Changes at the heavy and light chain loops facing a DUF473 family protein

The surface in question is a patch on a DUF473 family protein from Methanosarcinales, whose sequence here may be only one domain. A helix supplies Phe34, Leu37 and Ser38, and the chain runs on through Asp40 and Val41 to Gly42 and Asp43. Beside these lie strand residues Arg2, Cys3, Val4, Val117 and Val66 to Val71, and the loop from Arg111 to Pro115. The patch is thus greasy in places, with acidic groups at Asp40, Asp43 and Glu68. The binder is an antibody Fv, a heavy and a light variable domain. Structures and outcomes alike are computed here; none has been measured. Residues are counted sequentially along each chain, not by an antibody numbering scheme.

Target sequence: MRCVAITGISPEVISELAKGSVRTLEIQSPHNFFAVLSIDVGDAVFLTSTSMRDVSAGTRGILASVVEKSVFMHRTFQCIGLHQEECEHMCARIQLRPRNHALVRGVEPPRTGAPLVVEVGEISYFDAH

Starting design: VH: EVQLVESGGGLVQPGGSLRLSCSASGFNLNLFRMHWVRQVPGKGLVWISFTRALLGQEAYADSVRGRFIISRDNAKNTLYLEMNNLRGEDTAVYYCARLFDSRFDWGQGTLVTVSS VL: DIQLTQSPDSLAVSLGERATINCKSSQSLYDENDKIYVYNWYQQRPGQPPRLLIHWTSKRASGVPDRFSGSGFGTDFTLTITSLQAEDVAIYYCQQHNVDGTTFGQGTKLEIK

Predicted complex (target, then binder):
Amino acid sequence: MRCVAITGISPEVISELAKGSVRTLEIQSPHNFFAVLSIDVGDAVFLTSTSMRDVSAGTRGILASVVEKSVFMHRTFQCIGLHQEECEHMCARIQLRPRNHALVRGVEPPRTGAPLVVEVGEISYFDAH
Amino acid sequence: EVQLVESGGGLVQPGGSLRLSCSASGFNLNLFRMHWVRQVPGKGLVWISFTRALLGQEAYADSVRGRFIISRDNAKNTLYLEMNNLRGEDTAVYYCARLFDSRFDWGQGTLVTVSS
Amino acid sequence: DIQLTQSPDSLAVSLGERATINCKSSQSLYDENDKIYVYNWYQQRPGQPPRLLIHWTSKRASGVPDRFSGSGFGTDFTLTITSLQAEDVAIYYCQQHNVDGTTFGQGTKLEIK
């Protein structure tokens, strides 16, 4: 199945999702923000601790359903040399219901301004052993 | 600011063709499921079609399948509806809509009249 | 295919009174097959596009007065307008959304008695 990938997730969060618990993630990276922006409630998503750059065939993770999401604006101030600049950041929160373990079978070529899309297969009980 | 502006509506004869446009601003059209919905004057909202570029998904209502083609131009951030073999029953206001957070953001609509 | 049936088709209510609009789904909303169903309500005033009122069965959209409320469970959904005002004259639509698509109810016309 084709789905959006959420990558670079802490191994602790992946472990908690693997236990079957509904979890809420706060999204702090731009690439995962585009992933959350592009998905709808009820979609399946693939989550992995593997970084976006390293995701390939054979990457393991969790397939989950999107229960809820919210998108909000966050403002920060940065100093660049002697200048202060105001930056506006779009942030996201996503609630996930884990579905199964999954394996990446293929990765679609990245597109500018788009999230990572992967082809995944669910890992059966027999394949896990 | 999210804005959707439909254009290309007008008067057309039965059997004719027309292409509607929906110019999007304030967001990248490719990241979202985009819809066409029509409304016959004095009647209810009827879903027609969606496209979801990200996952390569498209769907059509039975009443328009094979006659209408949803498409997009990524460089122009514009959604299209090509309407072929038009019939009197296709007379309606056509709305472009973005699915965001499980709800629709609507354009202003464009009127298509199919009449001899 | 999910069908939404609204009742009544039209409704006339006195200013300041309560209006109730019902929407019935042809399919249960429980996550029987792990599908998630979202139900919304839209207001459409004459000559205008639809406006979101209620999101997720009962959540008011930004800028919507608290006289609008939504509720529902199973196959039955309700939009309630308390203390009706002249500006509430409109057609009201329920909408169902899931990953496979969206469906609208036929609409309910609300008028001042």

In the starting model, the heavy chain's first two binding loops (CDR-H1 and CDR-H2) cover the helix and the Arg2 to Val4 strand, while the light chain sits over Val41, Gly42, Val67 and Glu68. Each mutant below is made from the best design so far and compared with it.

What happens when heavy Leu31 to Arg, heavy Leu55 to Tyr and heavy Ser102 to Arg are made together? The mutant ranks far worse, and the starting design stands. Leu31 had packed on target Ala114, and Leu55 on Cys3 and Val117, with a backbone hydrogen bond to Arg2; Ser102 only grazed Val41. The model finds no reliable placement for the mutant, so its new contacts cannot be read. One plausible reason is that two added positive charges suit this largely greasy contact area poorly, but the three changes cannot be separated.

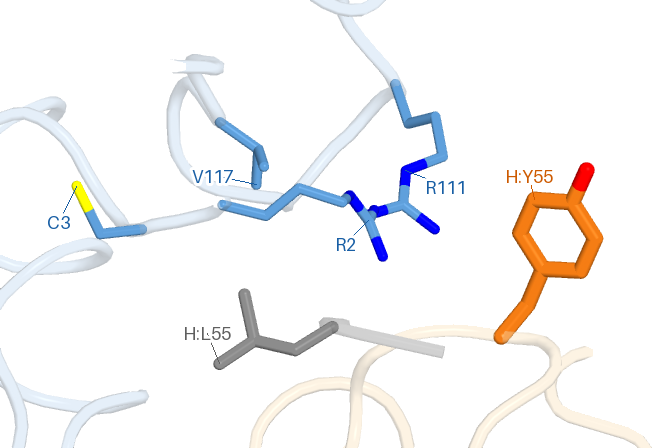
Heavy Leu55 to Tyr, laid onto the earlier design's pose, with the old side chain in gray, the new one in orange and target residues Arg2, Cys3, Arg111 and Val117 in blue. In every panel, a dashed line is a polar contact in that particular model; the text goes by what most predictions agree on, which may be fewer bonds.

Suppose heavy Arg52 becomes Gln, heavy Ser102 becomes Pro and light Ile36 becomes Pro. Does the interface hold? The modelled interface deteriorates badly, and the starting design is kept. Arg52, in CDR-H2, had formed salt bridges with target Asp40 and Asp43 and a hydrogen bond to the backbone of Ser38. Light Ile36, in CDR-L1, had packed on Val41, Gly42 and Val67. Neutral Gln cannot form those salt bridges, which probably contributes, though either proline may matter as much.

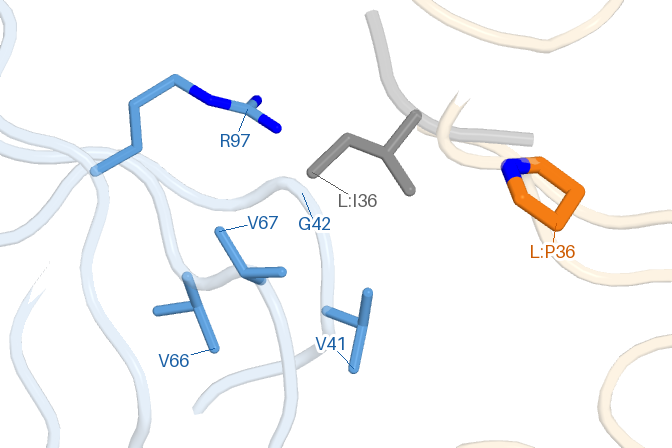
Light Ile36 to Pro, laid onto the earlier design's pose, with target residues Val41, Gly42, Val66, Val67 and Arg97.

How does the design fare with heavy Phe32 to Ile and light Lys59 to Val? This pair is predicted to impair binding severely, so neither change is carried forward. Phe32 had packed on target Leu37, and Lys59 had paired with the acidic Glu68. Valine has no charge to offer Glu68, a likely part of the loss; the share owed to Ile32 is unknown, because the mutant has no dependable pose.

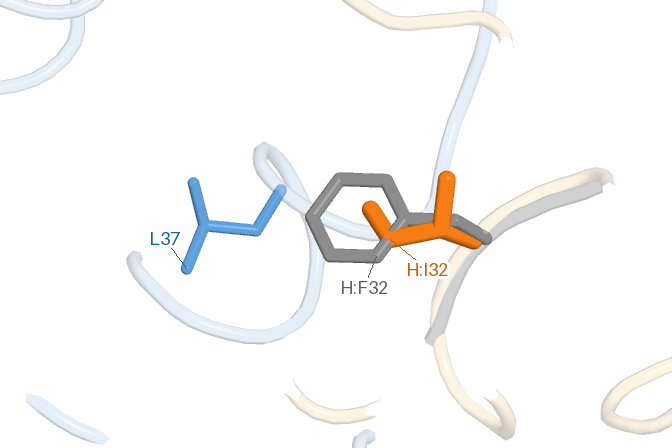
Heavy Phe32 to Ile, with target residue Leu37.

Now take heavy Arg52 to Gly, heavy Leu54 to Asp and light Ile36 to Met. Better or worse? Far worse, by the model's ranking, and the starting design remains the reference. Arg52 had its bridges to target Asp40 and Asp43, Leu54 had packed on Val4, Pro115 and Val117, and light Ile36 had covered Val41, Gly42 and Val67. The changes remove a positive charge facing two acids and put a negative one among greasy residues, which may explain much of the drop. Whether Met36 would be tolerated alone is not shown.

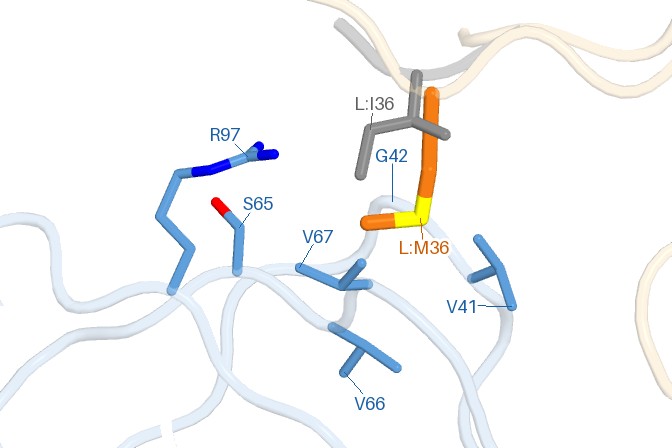
Light Ile36 to Met, laid onto the earlier design's pose, with target residues Val41, Gly42, Ser65, Val66, Val67 and Arg97.

Can a bigger side chain at the tip of CDR-H1 help, when heavy Leu31 to Trp comes with heavy Phe100 to Ile? The mutant ranks worse, though not drastically, and is set aside. Yet Trp31 touches more of the target than Leu31 did: it packs on Phe34, Gly113, Ala114 and Pro115 and hydrogen-bonds to the backbone of Gly113. Residue 100, in CDR-H3, only brushes Leu37 before and after. These contacts do not explain the result, a reminder that more contact need not mean a better prediction.

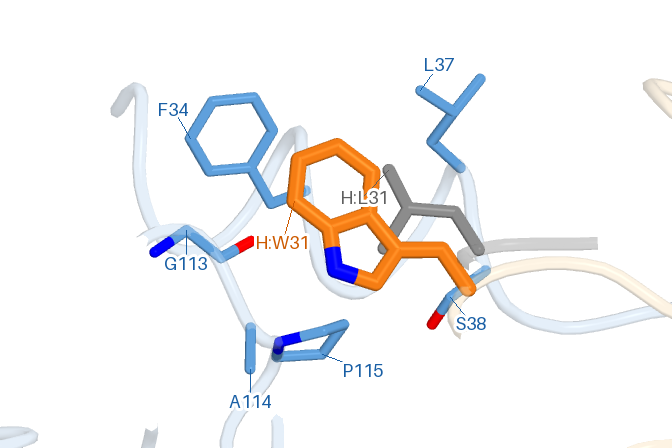
Heavy Leu31 to Trp, with target residues Phe34, Leu37, Ser38, Gly113, Ala114 and Pro115.

What if heavy Arg33 becomes Val while light Val38 becomes Tyr? Predicted binding is heavily impaired, and the starting design stays in place. Arg33 had made a salt bridge with target Asp40, whereas light Val38 had only skimmed Val41. Valine cannot answer an acid's charge, so losing Arg33 is a reasonable suspect, but the larger Tyr38 is not cleared.

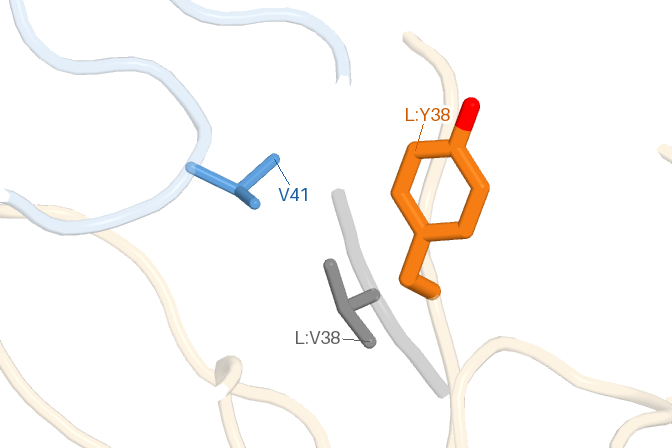
Light Val38 to Tyr, laid onto the earlier design's pose, with target residue Val41.

Consider heavy Phe32 to Pro, heavy Leu54 to Phe and heavy Asp101 to Val together. Is this a gain? No: the modelled interface deteriorates, by a plain margin, and nothing is kept. Pro32 merely grazes Leu37, where Phe32 had packed. Phe54 gains a backbone hydrogen bond to Arg2 and packs on Ala114 and Pro115, but gives up Val4 and Val117. Val101 packs on Lys69, which Asp101 had scarcely met. Proline's smaller, non-aromatic side chain probably covers Leu37 less well, though that may not be the whole cause.

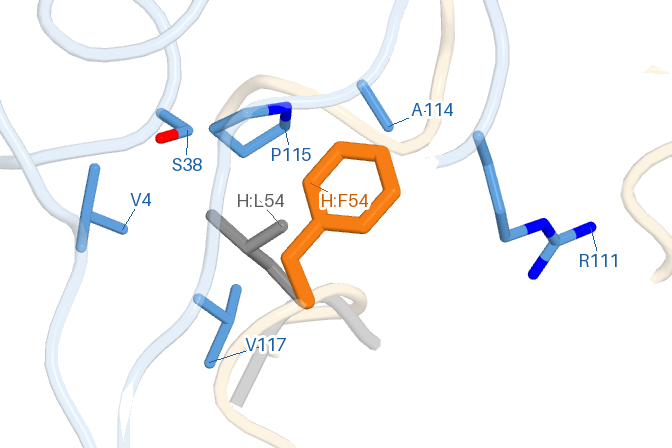
Heavy Leu54 to Phe, in the mutant that also carries Pro32 and Val101, with target residues Val4, Ser38, Arg111, Ala114, Pro115 and Val117.

Does Phe54 do better in other company, with heavy Leu54 to Phe, heavy Phe100 to Tyr and heavy Asp101 to Ser? This mutant also ranks worse, and the starting design is still the best so far. Phe54 again bonds through its backbone to Arg2 and packs on Ala114 and Pro115, now with Ser38, and again loses Val4 and Val117. Tyr100 packs on Val71, while Ser101 touches the Lys69 to Val71 strand only lightly. Several contacts are gained, so the contact list leaves the lower rank unexplained.

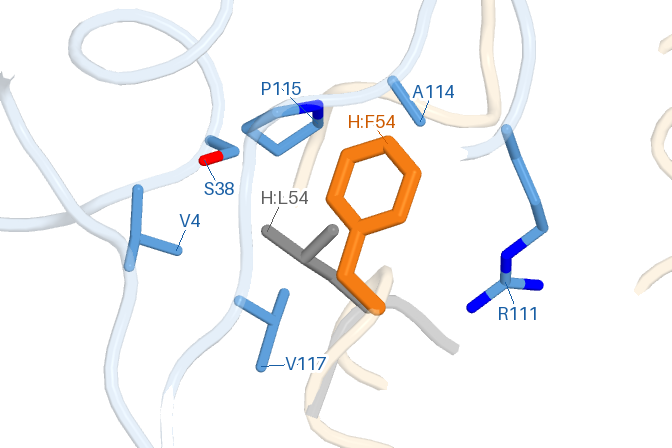
Heavy Leu54 to Phe, in the mutant that also carries Tyr100 and Ser101, with target residues Val4, Ser38, Arg111, Ala114, Pro115 and Val117.

What do heavy Leu31 to Lys and light Lys59 to Leu do as a pair? They are predicted to impair binding by a large margin, and both are dropped. Leu31 had packed on Ala114, and light Lys59 had bridged to Glu68. The pair places a charge where a greasy contact was and removes one that faced an acid; both are plausible costs, and no trustworthy pose shows which dominates.

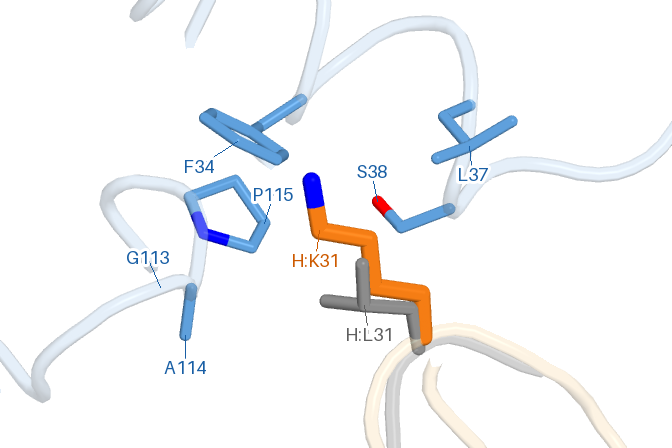
Heavy Leu31 to Lys, laid onto the earlier design's pose, with target residues Phe34, Leu37, Ser38, Gly113, Ala114 and Pro115.

And heavy Asn30 to Tyr with heavy Asp101 to Asn? The mutant ranks better and becomes the best design so far, so Tyr30 and Asn101 are carried forward. Asn30 had no lasting contact; Tyr30 packs on target Arg111 and Ala114 and hydrogen-bonds to Arg111. Asn101 packs on Lys69, which Asp101 hardly reached. The salt bridges from Arg33 and Arg52 to Asp40 disappear from the model, so the gain has a price. Tyrosine's ring and polar hydroxyl likely suit Arg111, but the two changes share the credit.

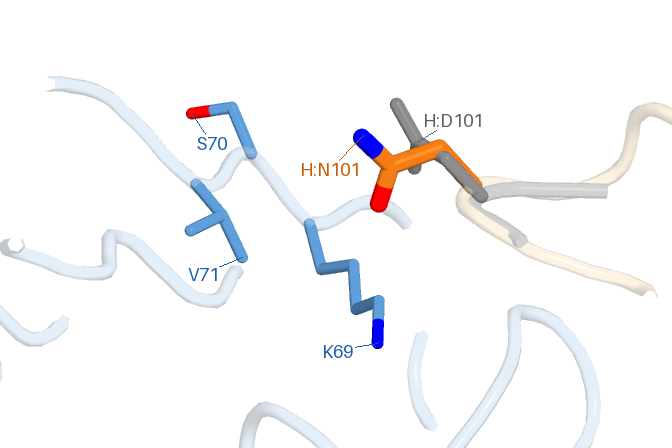
Heavy Asp101 to Asn, with target residues Lys69, Ser70 and Val71.

Starting from that design, what follows from heavy Phe32 to Asp, heavy Leu55 to Val and heavy Ser102 to Ala? The mutant ranks far worse and is discarded. Asp32 has no stable contact, where Phe32 had packed on Leu37. Val55 keeps the backbone hydrogen bond to Arg2 and packs on Arg2 and Cys3, but loses Val117. Ala102 gains a backbone hydrogen bond to Asp40, while heavy Leu99 no longer packs there. A charged side chain is a poor match for greasy Leu37, which probably accounts for some of the fall.

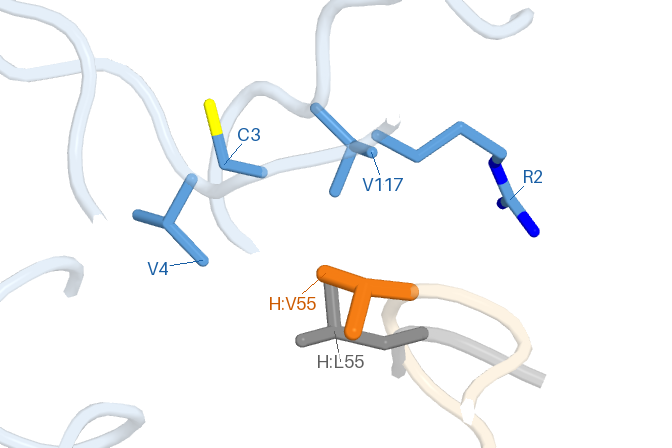
Heavy Leu55 to Val, with target residues Arg2, Cys3, Val4 and Val117.

Can positions away from the contact matter, as with heavy Asn28 to Phe and light His97 to Ala? Here the ranking is essentially unchanged, and the best design so far is retained. Neither residue has a lasting target contact before or after. Elsewhere, heavy Leu31 shifts from Ala114 to Pro115, Arg33 bridges to Asp40, and light Asp31 bridges to target Arg97. These rearrangements bring no predicted net gain.

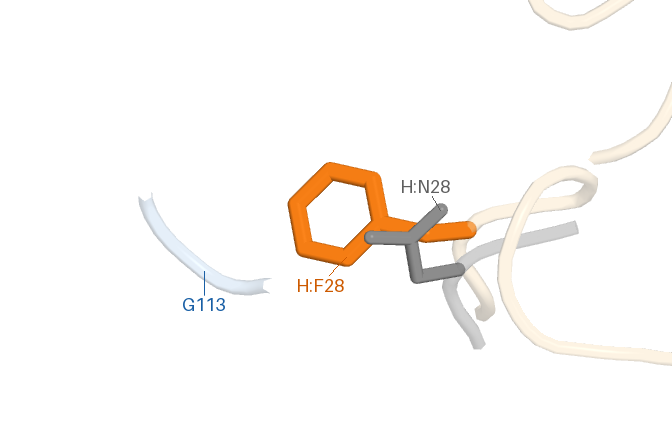
Heavy Asn28 to Phe, with target residue Gly113.

What is the effect of heavy Leu54 to Val, light His97 to Val and light Val99 to Leu? The modelled interface improves, and all three changes join the best design so far. Val54 packs on Ser38 and Pro115, a smaller footprint than Leu54 had. Light Leu99 adds Asp43 to its packing on Gly42, and light Val97 still touches nothing steadily. Arg33 and Arg52 both bridge to Asp40, although Arg33 gives up Asp43, and Asn101 hydrogen-bonds to the backbone of Val71. Leucine's greater size may help light residue 99 reach further, but no single change can claim the result.

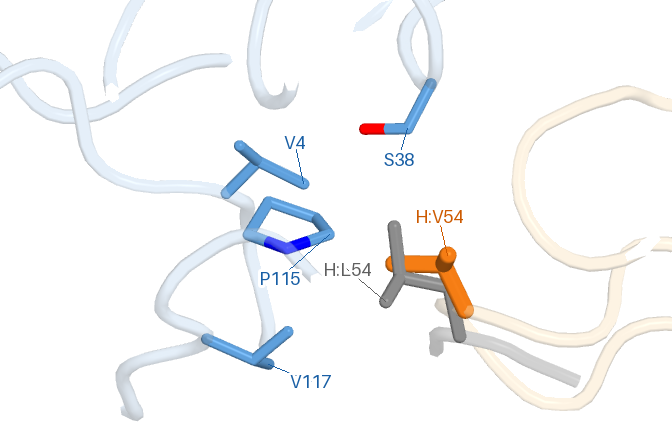
Heavy Leu54 to Val, with target residues Val4, Ser38, Pro115 and Val117.

Would aromatic side chains serve better still, with heavy Phe32 to Tyr and light Leu99 to Phe? They are predicted to impair binding greatly, and the previous design stays. Tyr32 still packs on Leu37. Light Phe99 keeps Gly42 but loses Asp43, and Arg52 loses its hydrogen bond to the backbone of Ser38, even as heavy Leu55 gains packing on Arg2 and Val117. The bulkier Phe99 may fit less well, but the listed contacts do not account for so large a drop.

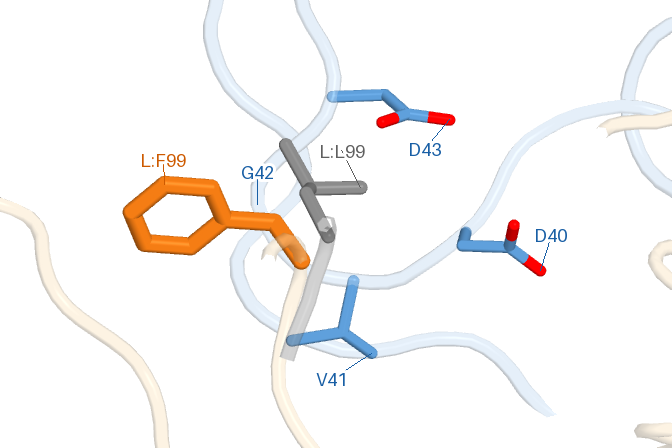
Light Leu99 to Phe, with target residues Asp40, Val41, Gly42 and Asp43.

The overall best is therefore the design carrying heavy Tyr30, Val54 and Asn101 with light Val97 and Leu99. It ranks far better than the starting design, with a confidently modelled interface.

Final design: VH: EVQLVESGGGLVQPGGSLRLSCSASGFNLYLFRMHWVRQVPGKGLVWISFTRAVLGQEAYADSVRGRFIISRDNAKNTLYLEMNNLRGEDTAVYYCARLFNSRFDWGQGTLVTVSS VL: DIQLTQSPDSLAVSLGERATINCKSSQSLYDENDKIYVYNWYQQRPGQPPRLLIHWTSKRASGVPDRFSGSGFGTDFTLTITSLQAEDVAIYYCQQVNLDGTTFGQGTKLEIK

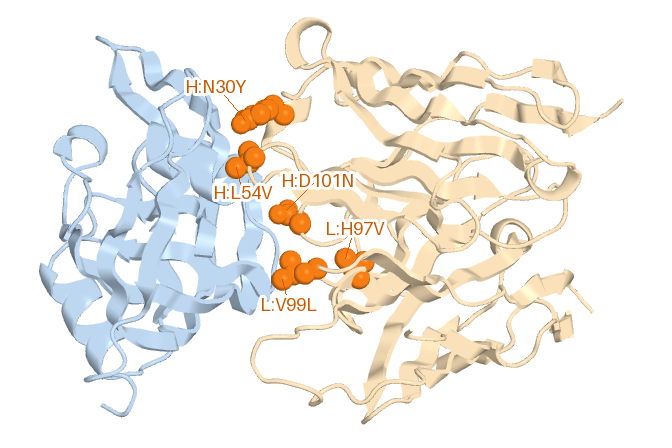
The whole final complex, with the target in pale blue, the binder in pale orange and the side chains that differ from the start as orange spheres.

What, then, does this target want from a binder? The predictions favor positive charge facing its acids: heavy Arg33 and Arg52 toward Asp40 and Asp43, and light Lys59 toward Glu68. Every mutant that loses one of these charges ranks far worse, though always alongside other changes. They also favor greasy side chains at heavy 31, 32 and 55 and at light 36. Phe32 looks hard to replace, since Ile, Pro, Asp and Tyr all appear in losing mutants. At heavy 31, Arg and Lys fare badly in combination, and even Trp, with its wider contacts, does not help.

Size needs matching to place. At heavy 54, Val appears in an improved design, while Phe twice appears in worse ones and Asp in a far worse one. At light 99, Leu accompanies a gain and Phe a large loss. Tyr at heavy 30 and Asn at heavy 101 are favored as a pair, beside Arg111 and the Lys69 to Val71 strand. The things to avoid are charge in the greasy contacts, neutral replacements for the basic residues, and the assumption that a longer contact list means stronger predicted binding. Because the changes came in groups, each of these lessons remains a lead to test singly.